Interviewer: The target is the core-binding (CB) domain-containing protein from Candidatus Bathyarchaeota archaeon.

Target sequence: MGIYDYEERLRWYRRIIKHLRNSGLALRFLDHLAVLGLSVARISKYASHLPALLRVIDFDLADATREYVERVVAWINSQPYKEWTKHDKKLVLRKLIQYAKYGSCEKRG

Starting nanobody: EVQLVESGGGLVQPGGSLTLSCAASGFIYSDDIMAWYRQAPGKKRELVAAILTKDVTTYMDSVKGRFTISRDNAKNSVYLQMNSLRAEDTAVYYCARIDGDEGDLVSWGQGTLVTVSS

Co-folded model of the target and the binder:
């Protein structure tokens, strides 16, 4: 079957994220997206990018600096990702950092 | 494009063991999540286990402690060690990449049949 079960997939992304640095903040970020009214399908798309980002982020998100974030952006740009994937990972990163610093993020980029 | 081919299925008795293998043709990145799915007759395909790294794995509740997912990046391969097999583990098992560029499933092979029967 090629049909997606976004609720089940989101559950699996959350299980993977739980093992990574900054997991608590990242999981709360996903919960916050639900409060903002995003569909499960959209939240699952955000969650799909978090494992790669959280592996690269070697600092506490609450202590993020411009220099630290620029290192992560440079890593994204260096990957053999499609351009839209690079754009989406940077969008997720921006919203994650906004959430980590301010307890909220913009509903749209 | 990545192509995934599953092997290692067969007929086993309850309590037995099997090792499933998934050979990838093409390249799998270290940030890809690899997974095993299964589908029993008349049921929806379900995620069994997923691996990001050797230290970051997850399992469906009914297989925890019995199944172990692993990957060998040098061989571009993913494995599922299945122990203490039960009748309810009978299914066609599929390998998949579940977190690629778009975070969607990339492809399915034909699968490998595991039958657990006394």

Every structure and outcome here comes from computation, and nothing is measured.

Numbering sequentially along each chain, the first mutant changes the binder's Thr58 to Tyr in CDR2 and Leu105 to Ile in CDR3. How does it do?

Designer: It ranks far worse than the start. Thr58 rests against target Arg15 and Ile16, while Leu105 has no consistent contact. The mutant cannot be placed confidently on the target. Tyrosine may be too bulky there, but the two edits are not separated.

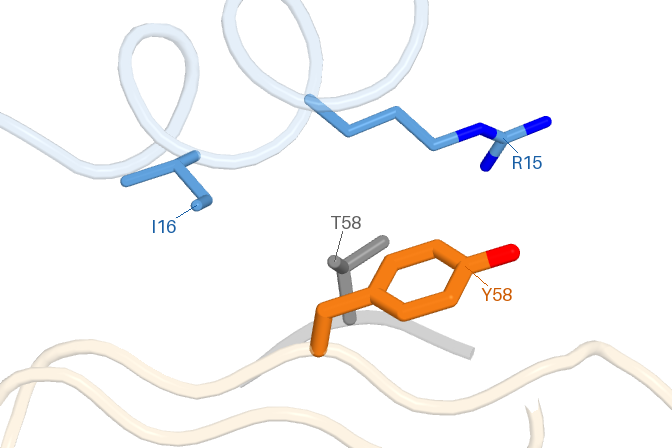
Thr58 to Tyr, with the old side chain gray, the new one orange, and target Arg15 and Ile16 blue. In every panel, a dashed line is a polar contact in that particular model; the discussion ignores those that don't recur across predictions.

Interviewer: What about Asp31 to Gly in CDR1, with Leu52 to Phe in CDR2?

Designer: That ranks far worse, with no reliable pose. Asp31 touches target Ala52 and hydrogen-bonds to target Tyr81, and Leu52 fits against target Ile16, Leu20 and Arg55. Glycine removes a polar side chain and phenylalanine may crowd the patch, so either could be responsible.

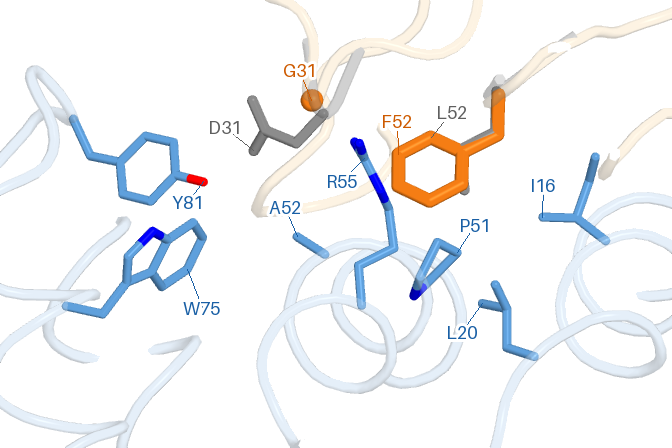
Leu52 to Phe and Asp31 to Gly, laid onto the earlier pose, near target Ile16, Leu20, Ala52, Arg55 and Tyr81.

Interviewer: And Ala50 to Asp with Val56 to Tyr, both in CDR2?

Designer: Far worse again. Ala50 only grazes target Ile16, and Val56 lies against target Ile16, His19 and Leu20. The mutant's placement is uncertain, but a charge beside this largely hydrophobic surface and a much larger ring are both plausible costs.

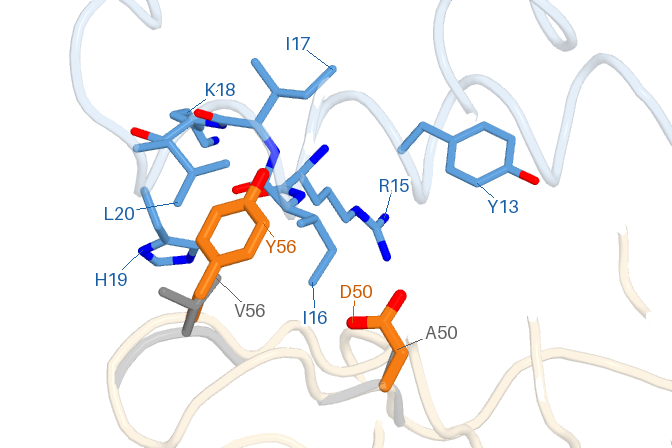
Val56 to Tyr and Ala50 to Asp, laid onto the earlier pose, beside target Ile16, His19 and Leu20.

Interviewer: Suppose Thr58 to Tyr comes with Ile98 to Glu in CDR3?

Designer: The pair ranks far worse and finds no convincing pose. Ile98 has a backbone hydrogen bond with target Tyr13, and glutamate would bring a charge near that ring. Both mutants carrying Tyr58 fare badly, which casts suspicion on the tyrosine without isolating it.

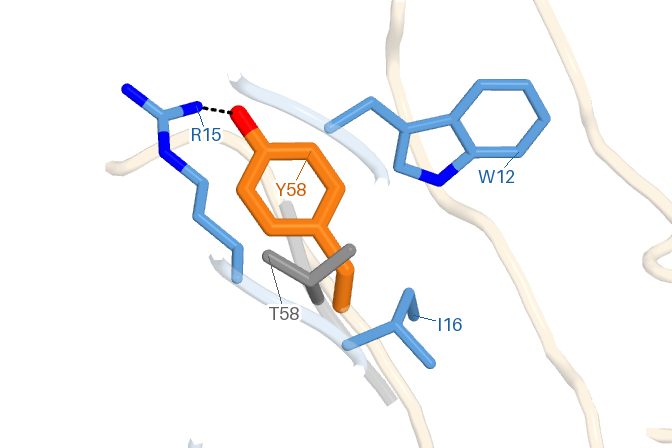
Thr58 to Tyr, with target Trp12, Arg15 and Ile16.

Interviewer: How does Ile33 to Met in CDR1 fare alongside Thr57 to Ile in CDR2?

Designer: It ranks far worse. Ile33 nestles against target Tyr13, Ile16 and Pro51, and Thr57 has a backbone hydrogen bond with target His19. Flexible methionine might fit less well than branched isoleucine, though with two edits and no dependable pose, that is a guess.

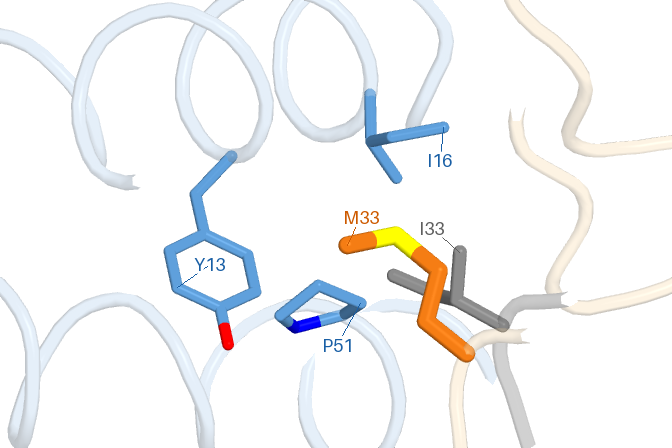
Ile33 to Met, with target Tyr13, Ile16 and Pro51.

Interviewer: What does Leu52 to Val do alone?

Designer: Even this small edit ranks far worse, leaving the pose uncertain. Valine is still hydrophobic but one carbon shorter, which suggests that leucine's reach toward target Ile16, Leu20 and Arg55 matters. The start remains the best design so far.

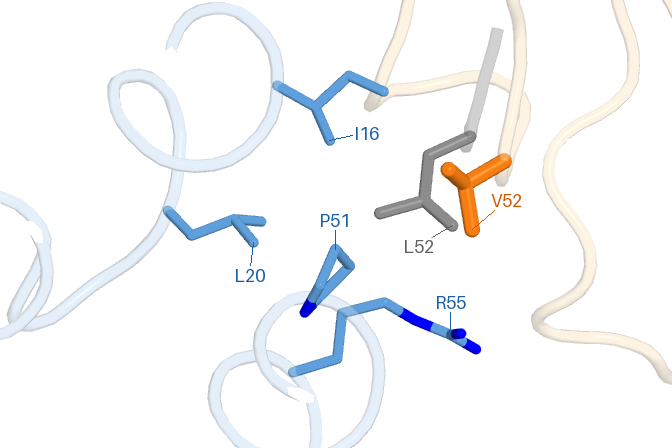
Leu52 to Val, with target Ile16, Leu20, Pro51 and Arg55.

Interviewer: What happens with Tyr29 to Arg in CDR1 and Gly100 to Ser in CDR3?

Designer: This mutant ranks better, and both edits carry forward. Where Tyr29 leans on target Pro80, arginine lies against target Tyr81. Gly100 has no regular partner, but Ser100 makes a backbone hydrogen bond with target Lys89. Binder Asp101 also gains a hydrogen bond to the backbone of target Lys82, while Ile33 loses target Pro51. The added polar contacts may outweigh that loss.

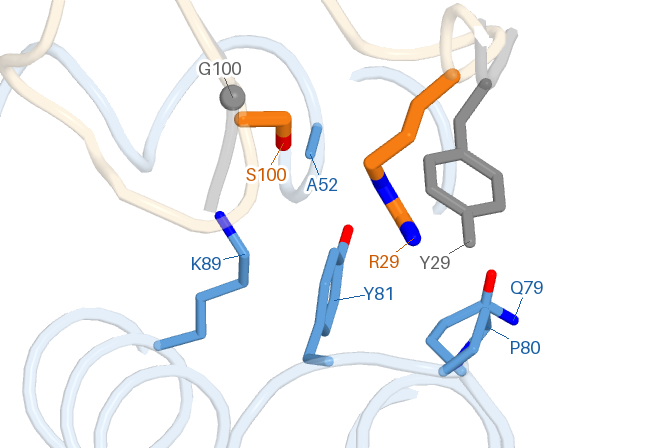
Tyr29 to Arg and Gly100 to Ser, with target Pro80, Tyr81 and Lys89.

Interviewer: And changing Arg29 to Tyr again, while keeping Ser100?

Designer: It ranks worse than the best design so far, so arginine itself contributes. Tyrosine touches both Pro80 and Tyr81 in the target loop, and binder Asp31 gains a salt bridge with target Lys89. However, Leu52 loses target Leu20 and Asp101 loses its packing on target Tyr81, which may offset the gains.

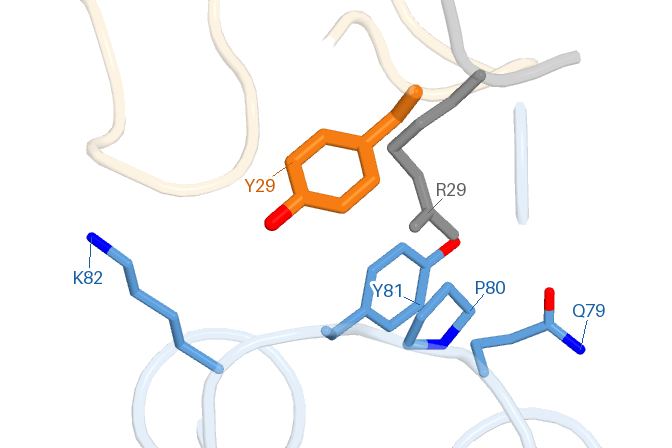
Arg29 to Tyr, beside target Gln79, Pro80, Tyr81 and Lys82.

Interviewer: What about Thr58 to Gln, with Gly103 to His in CDR3?

Designer: That ranks far worse. In the best design so far, Thr58 touches target Trp12, Arg15 and Ile16, and Gly103 has backbone hydrogen bonds with target Arg9 and Tyr13. Either larger side chain could obstruct a close approach to this helix, but there is no trustworthy pose to check.

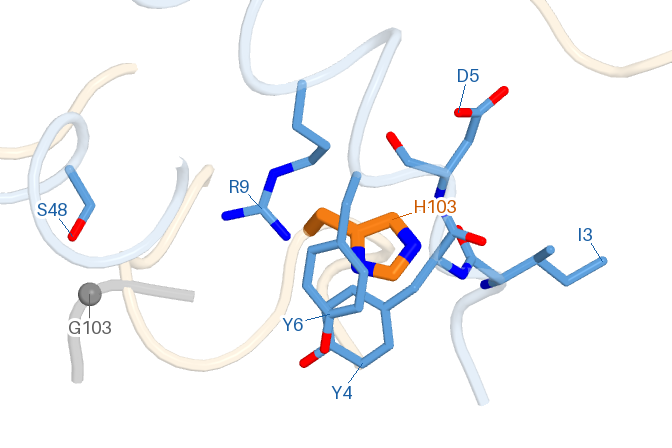
Gly103 to His, laid onto the earlier pose, near target Tyr6, Arg9 and Ser48.

Interviewer: How about Val56 to Leu and Thr58 to Glu?

Designer: The combination ranks worse. Position 56 keeps target His19 but trades Ile16 for Leu20. Glu58 hydrogen-bonds to target His19, yet also leaves Ile16, as does binder Leu52. CDR1 loses contacts with target Ala52 and Arg55 too. Uncovering the target's hydrophobic Ile16 probably costs more than the new bond returns.

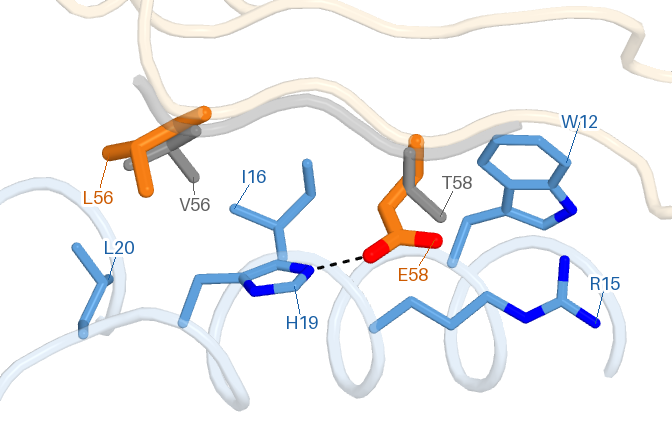
Thr58 to Glu and Val56 to Leu, with target Trp12, Arg15, Ile16, His19 and Leu20.

Interviewer: And Gly103 to Ser by itself?

Designer: It ranks about the same, so glycine stays. Serine keeps the backbone bond with target Arg9, drops the one with Tyr13 and hydrogen-bonds to target Ser48. Elsewhere, contact with target Trp12 passes from binder Thr58 to Ile33, among other exchanges that seem to cancel out.

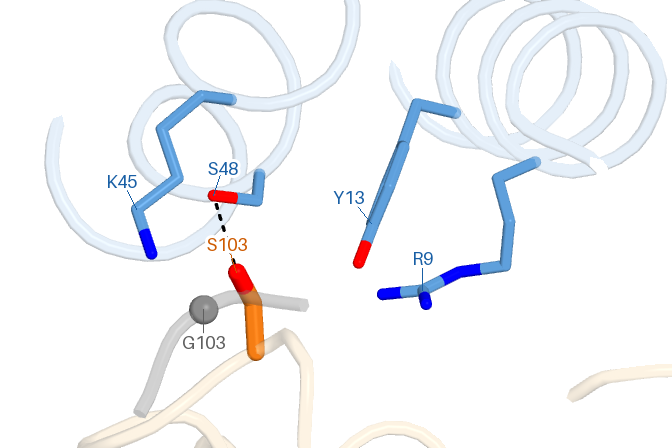
Gly103 to Ser, with target Arg9, Tyr13, Lys45 and Ser48.

Interviewer: What comes of Asp31 to Thr together with Gly103 to Asn?

Designer: A worse ranking. Asn103 keeps glycine's backbone bonds and adds hydrogen bonds to target Ser48. Thr31 still touches target Ala52 but lacks aspartate's bond to target Tyr81, and binder Arg29 slips off that ring as well. Losing hold of Tyr81 may be the cost, although neither edit is isolated.

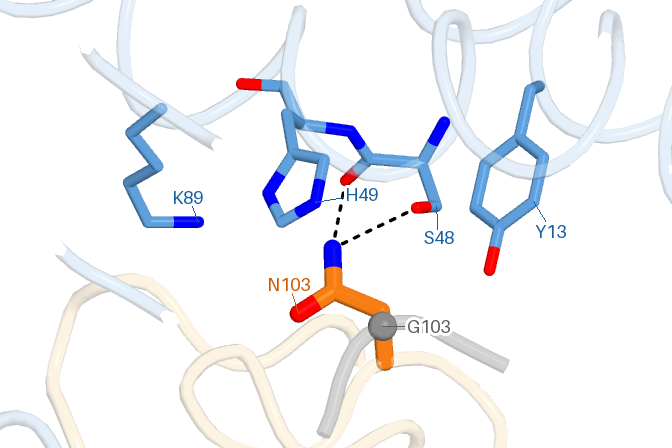
Gly103 to Asn, with target Tyr13, Ser48, His49 and Lys89.

Interviewer: How does Ser30 to Asp in CDR1 do with Thr58 to Val?

Designer: It ranks better and becomes the best design so far. Asp30 keeps the backbone hydrogen bond with target Arg55 and may complement its positive charge. Val58 swaps a hydroxyl for a methyl, staying on target Arg15 and Ile16 but leaving Trp12. Binder Tyr59 regains a backbone bond with target Arg15, and framework Arg45 touches target Met1. Either the charge or the more hydrophobic packing could explain the gain.

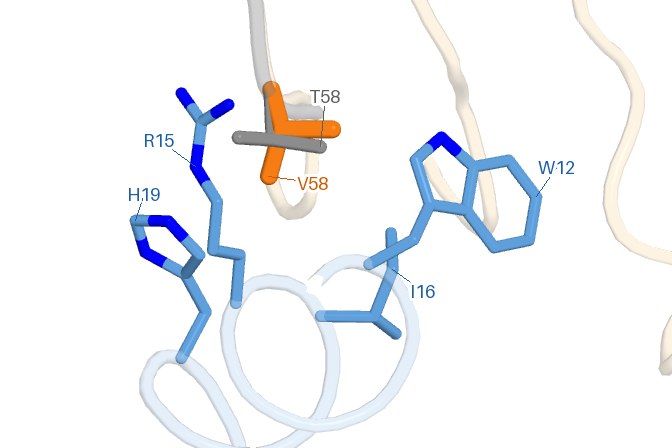
Thr58 to Val, with target Trp12, Arg15, Ile16 and His19.

Interviewer: In that setting, what does Arg29 to Tyr do?

Designer: Once more it ranks worse. Arginine now spans target Pro80 and Tyr81, whereas tyrosine reaches only Pro80, and binder Arg45 loses target Met1. Since the earlier tyrosine mutant touches both loop residues and still trails, arginine's flexibility or charge may matter beyond packing.

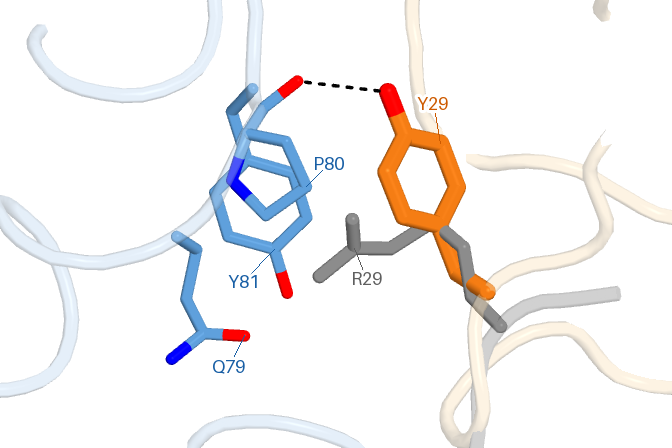
Arg29 to Tyr, with target Gln79, Pro80 and Tyr81.

Interviewer: And Ile33 to Val with Leu105 to Ile?

Designer: This one ranks far worse. Val33 keeps target Ile16 but no longer reaches Tyr13, and a new backbone bond between binder Glu102 and target Lys45 does not compensate. Position 105 has no lasting target contact either way. The shortening at 33 is the likelier cause, though Ile105 could affect the shape of CDR3.

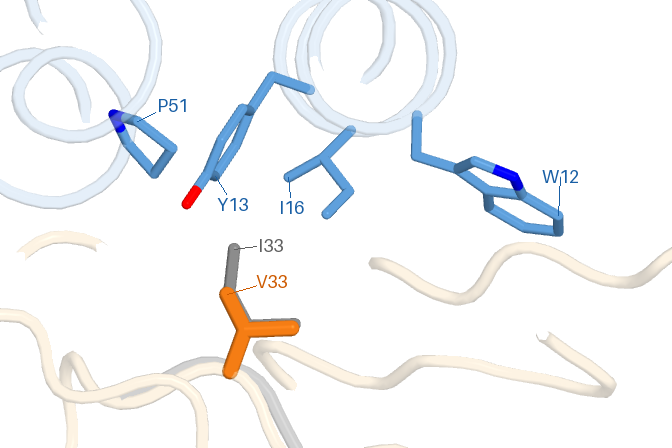
Ile33 to Val, with target Trp12, Tyr13, Ile16 and Pro51.

Interviewer: What about Arg29 to Asn?

Designer: Asparagine ranks worse. It gives up target Pro80 and Tyr81 and finds no stable replacement, probably because it is too short. Binder Arg45 also loses target Met1, while Glu102 gains a backbone bond with target Lys45. Arginine stays.

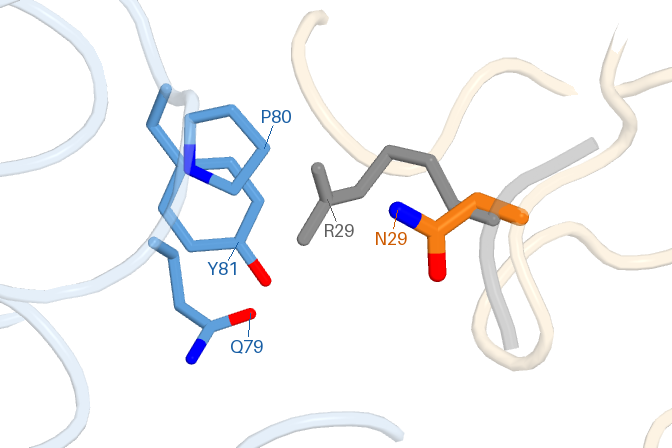
Arg29 to Asn, with target Gln79, Pro80 and Tyr81.

Interviewer: And Ile98 to Phe?

Designer: It ranks better and is kept. Isoleucine lies against target Tyr13, and phenylalanine extends that contact to target Arg9. Binder Asp104 also gains hydrogen bonds to target Tyr13 and Ser44. A broad aromatic face plausibly suits a spot between a tyrosine and an arginine, and may help settle CDR3.

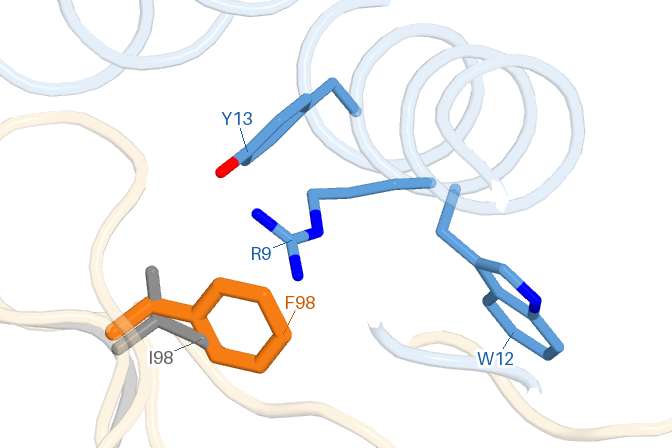
Ile98 to Phe, with target Arg9, Trp12 and Tyr13.

Interviewer: Which design is best overall?

Designer: The one combining Tyr29 to Arg, Ser30 to Asp, Thr58 to Val, Ile98 to Phe and Gly100 to Ser. It ranks far better than the start, and its interface is predicted with confidence.

Final sequence: EVQLVESGGGLVQPGGSLTLSCAASGFIRDDDIMAWYRQAPGKKRELVAAILTKDVTVYMDSVKGRFTISRDNAKNSVYLQMNSLRAEDTAVYYCARFDSDEGDLVSWGQGTLVTVSS

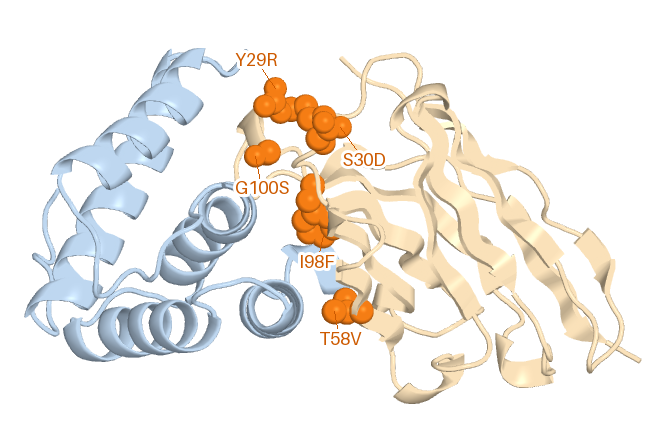
The final complex, with the target pale blue, the binder pale orange and side chains that differ from the start as orange spheres.

Interviewer: So what does this target want from a binder?

Designer: The predictions favor closely fitted hydrophobic side chains around target Tyr13, Ile16 and Leu20, supplied by binder Ile33, Leu52, Val56 and Val58, with framework Leu47 on target Trp12. Single edits support leucine at 52, aromatic phenylalanine at 98 against target Arg9 and Tyr13, and long arginine at 29 beside target Tyr81.

Around that core they favor polar partners: binder Asp31 for target Tyr81, Asp101 for target Lys82 and Thr85, and salt bridges from Glu102 to target Lys82 and from Asp104 to target Arg9. Asp30 by target Arg55 and Ser100 by target Lys89 fit this pattern, though neither is tested alone, and nor is Val58. At 103, glycine and serine do about equally well.

They disfavor shortening Leu52 or putting tyrosine or asparagine at 29. Paired edits also argue, less firmly, against changing Ile33 or Asp31, placing large rings at 52, 56, 58 or 103, and introducing acids at 50, 58 or 98. In these models, an extra hydrogen bond does not rescue a mutant that pulls away from target Ile16 or Tyr81.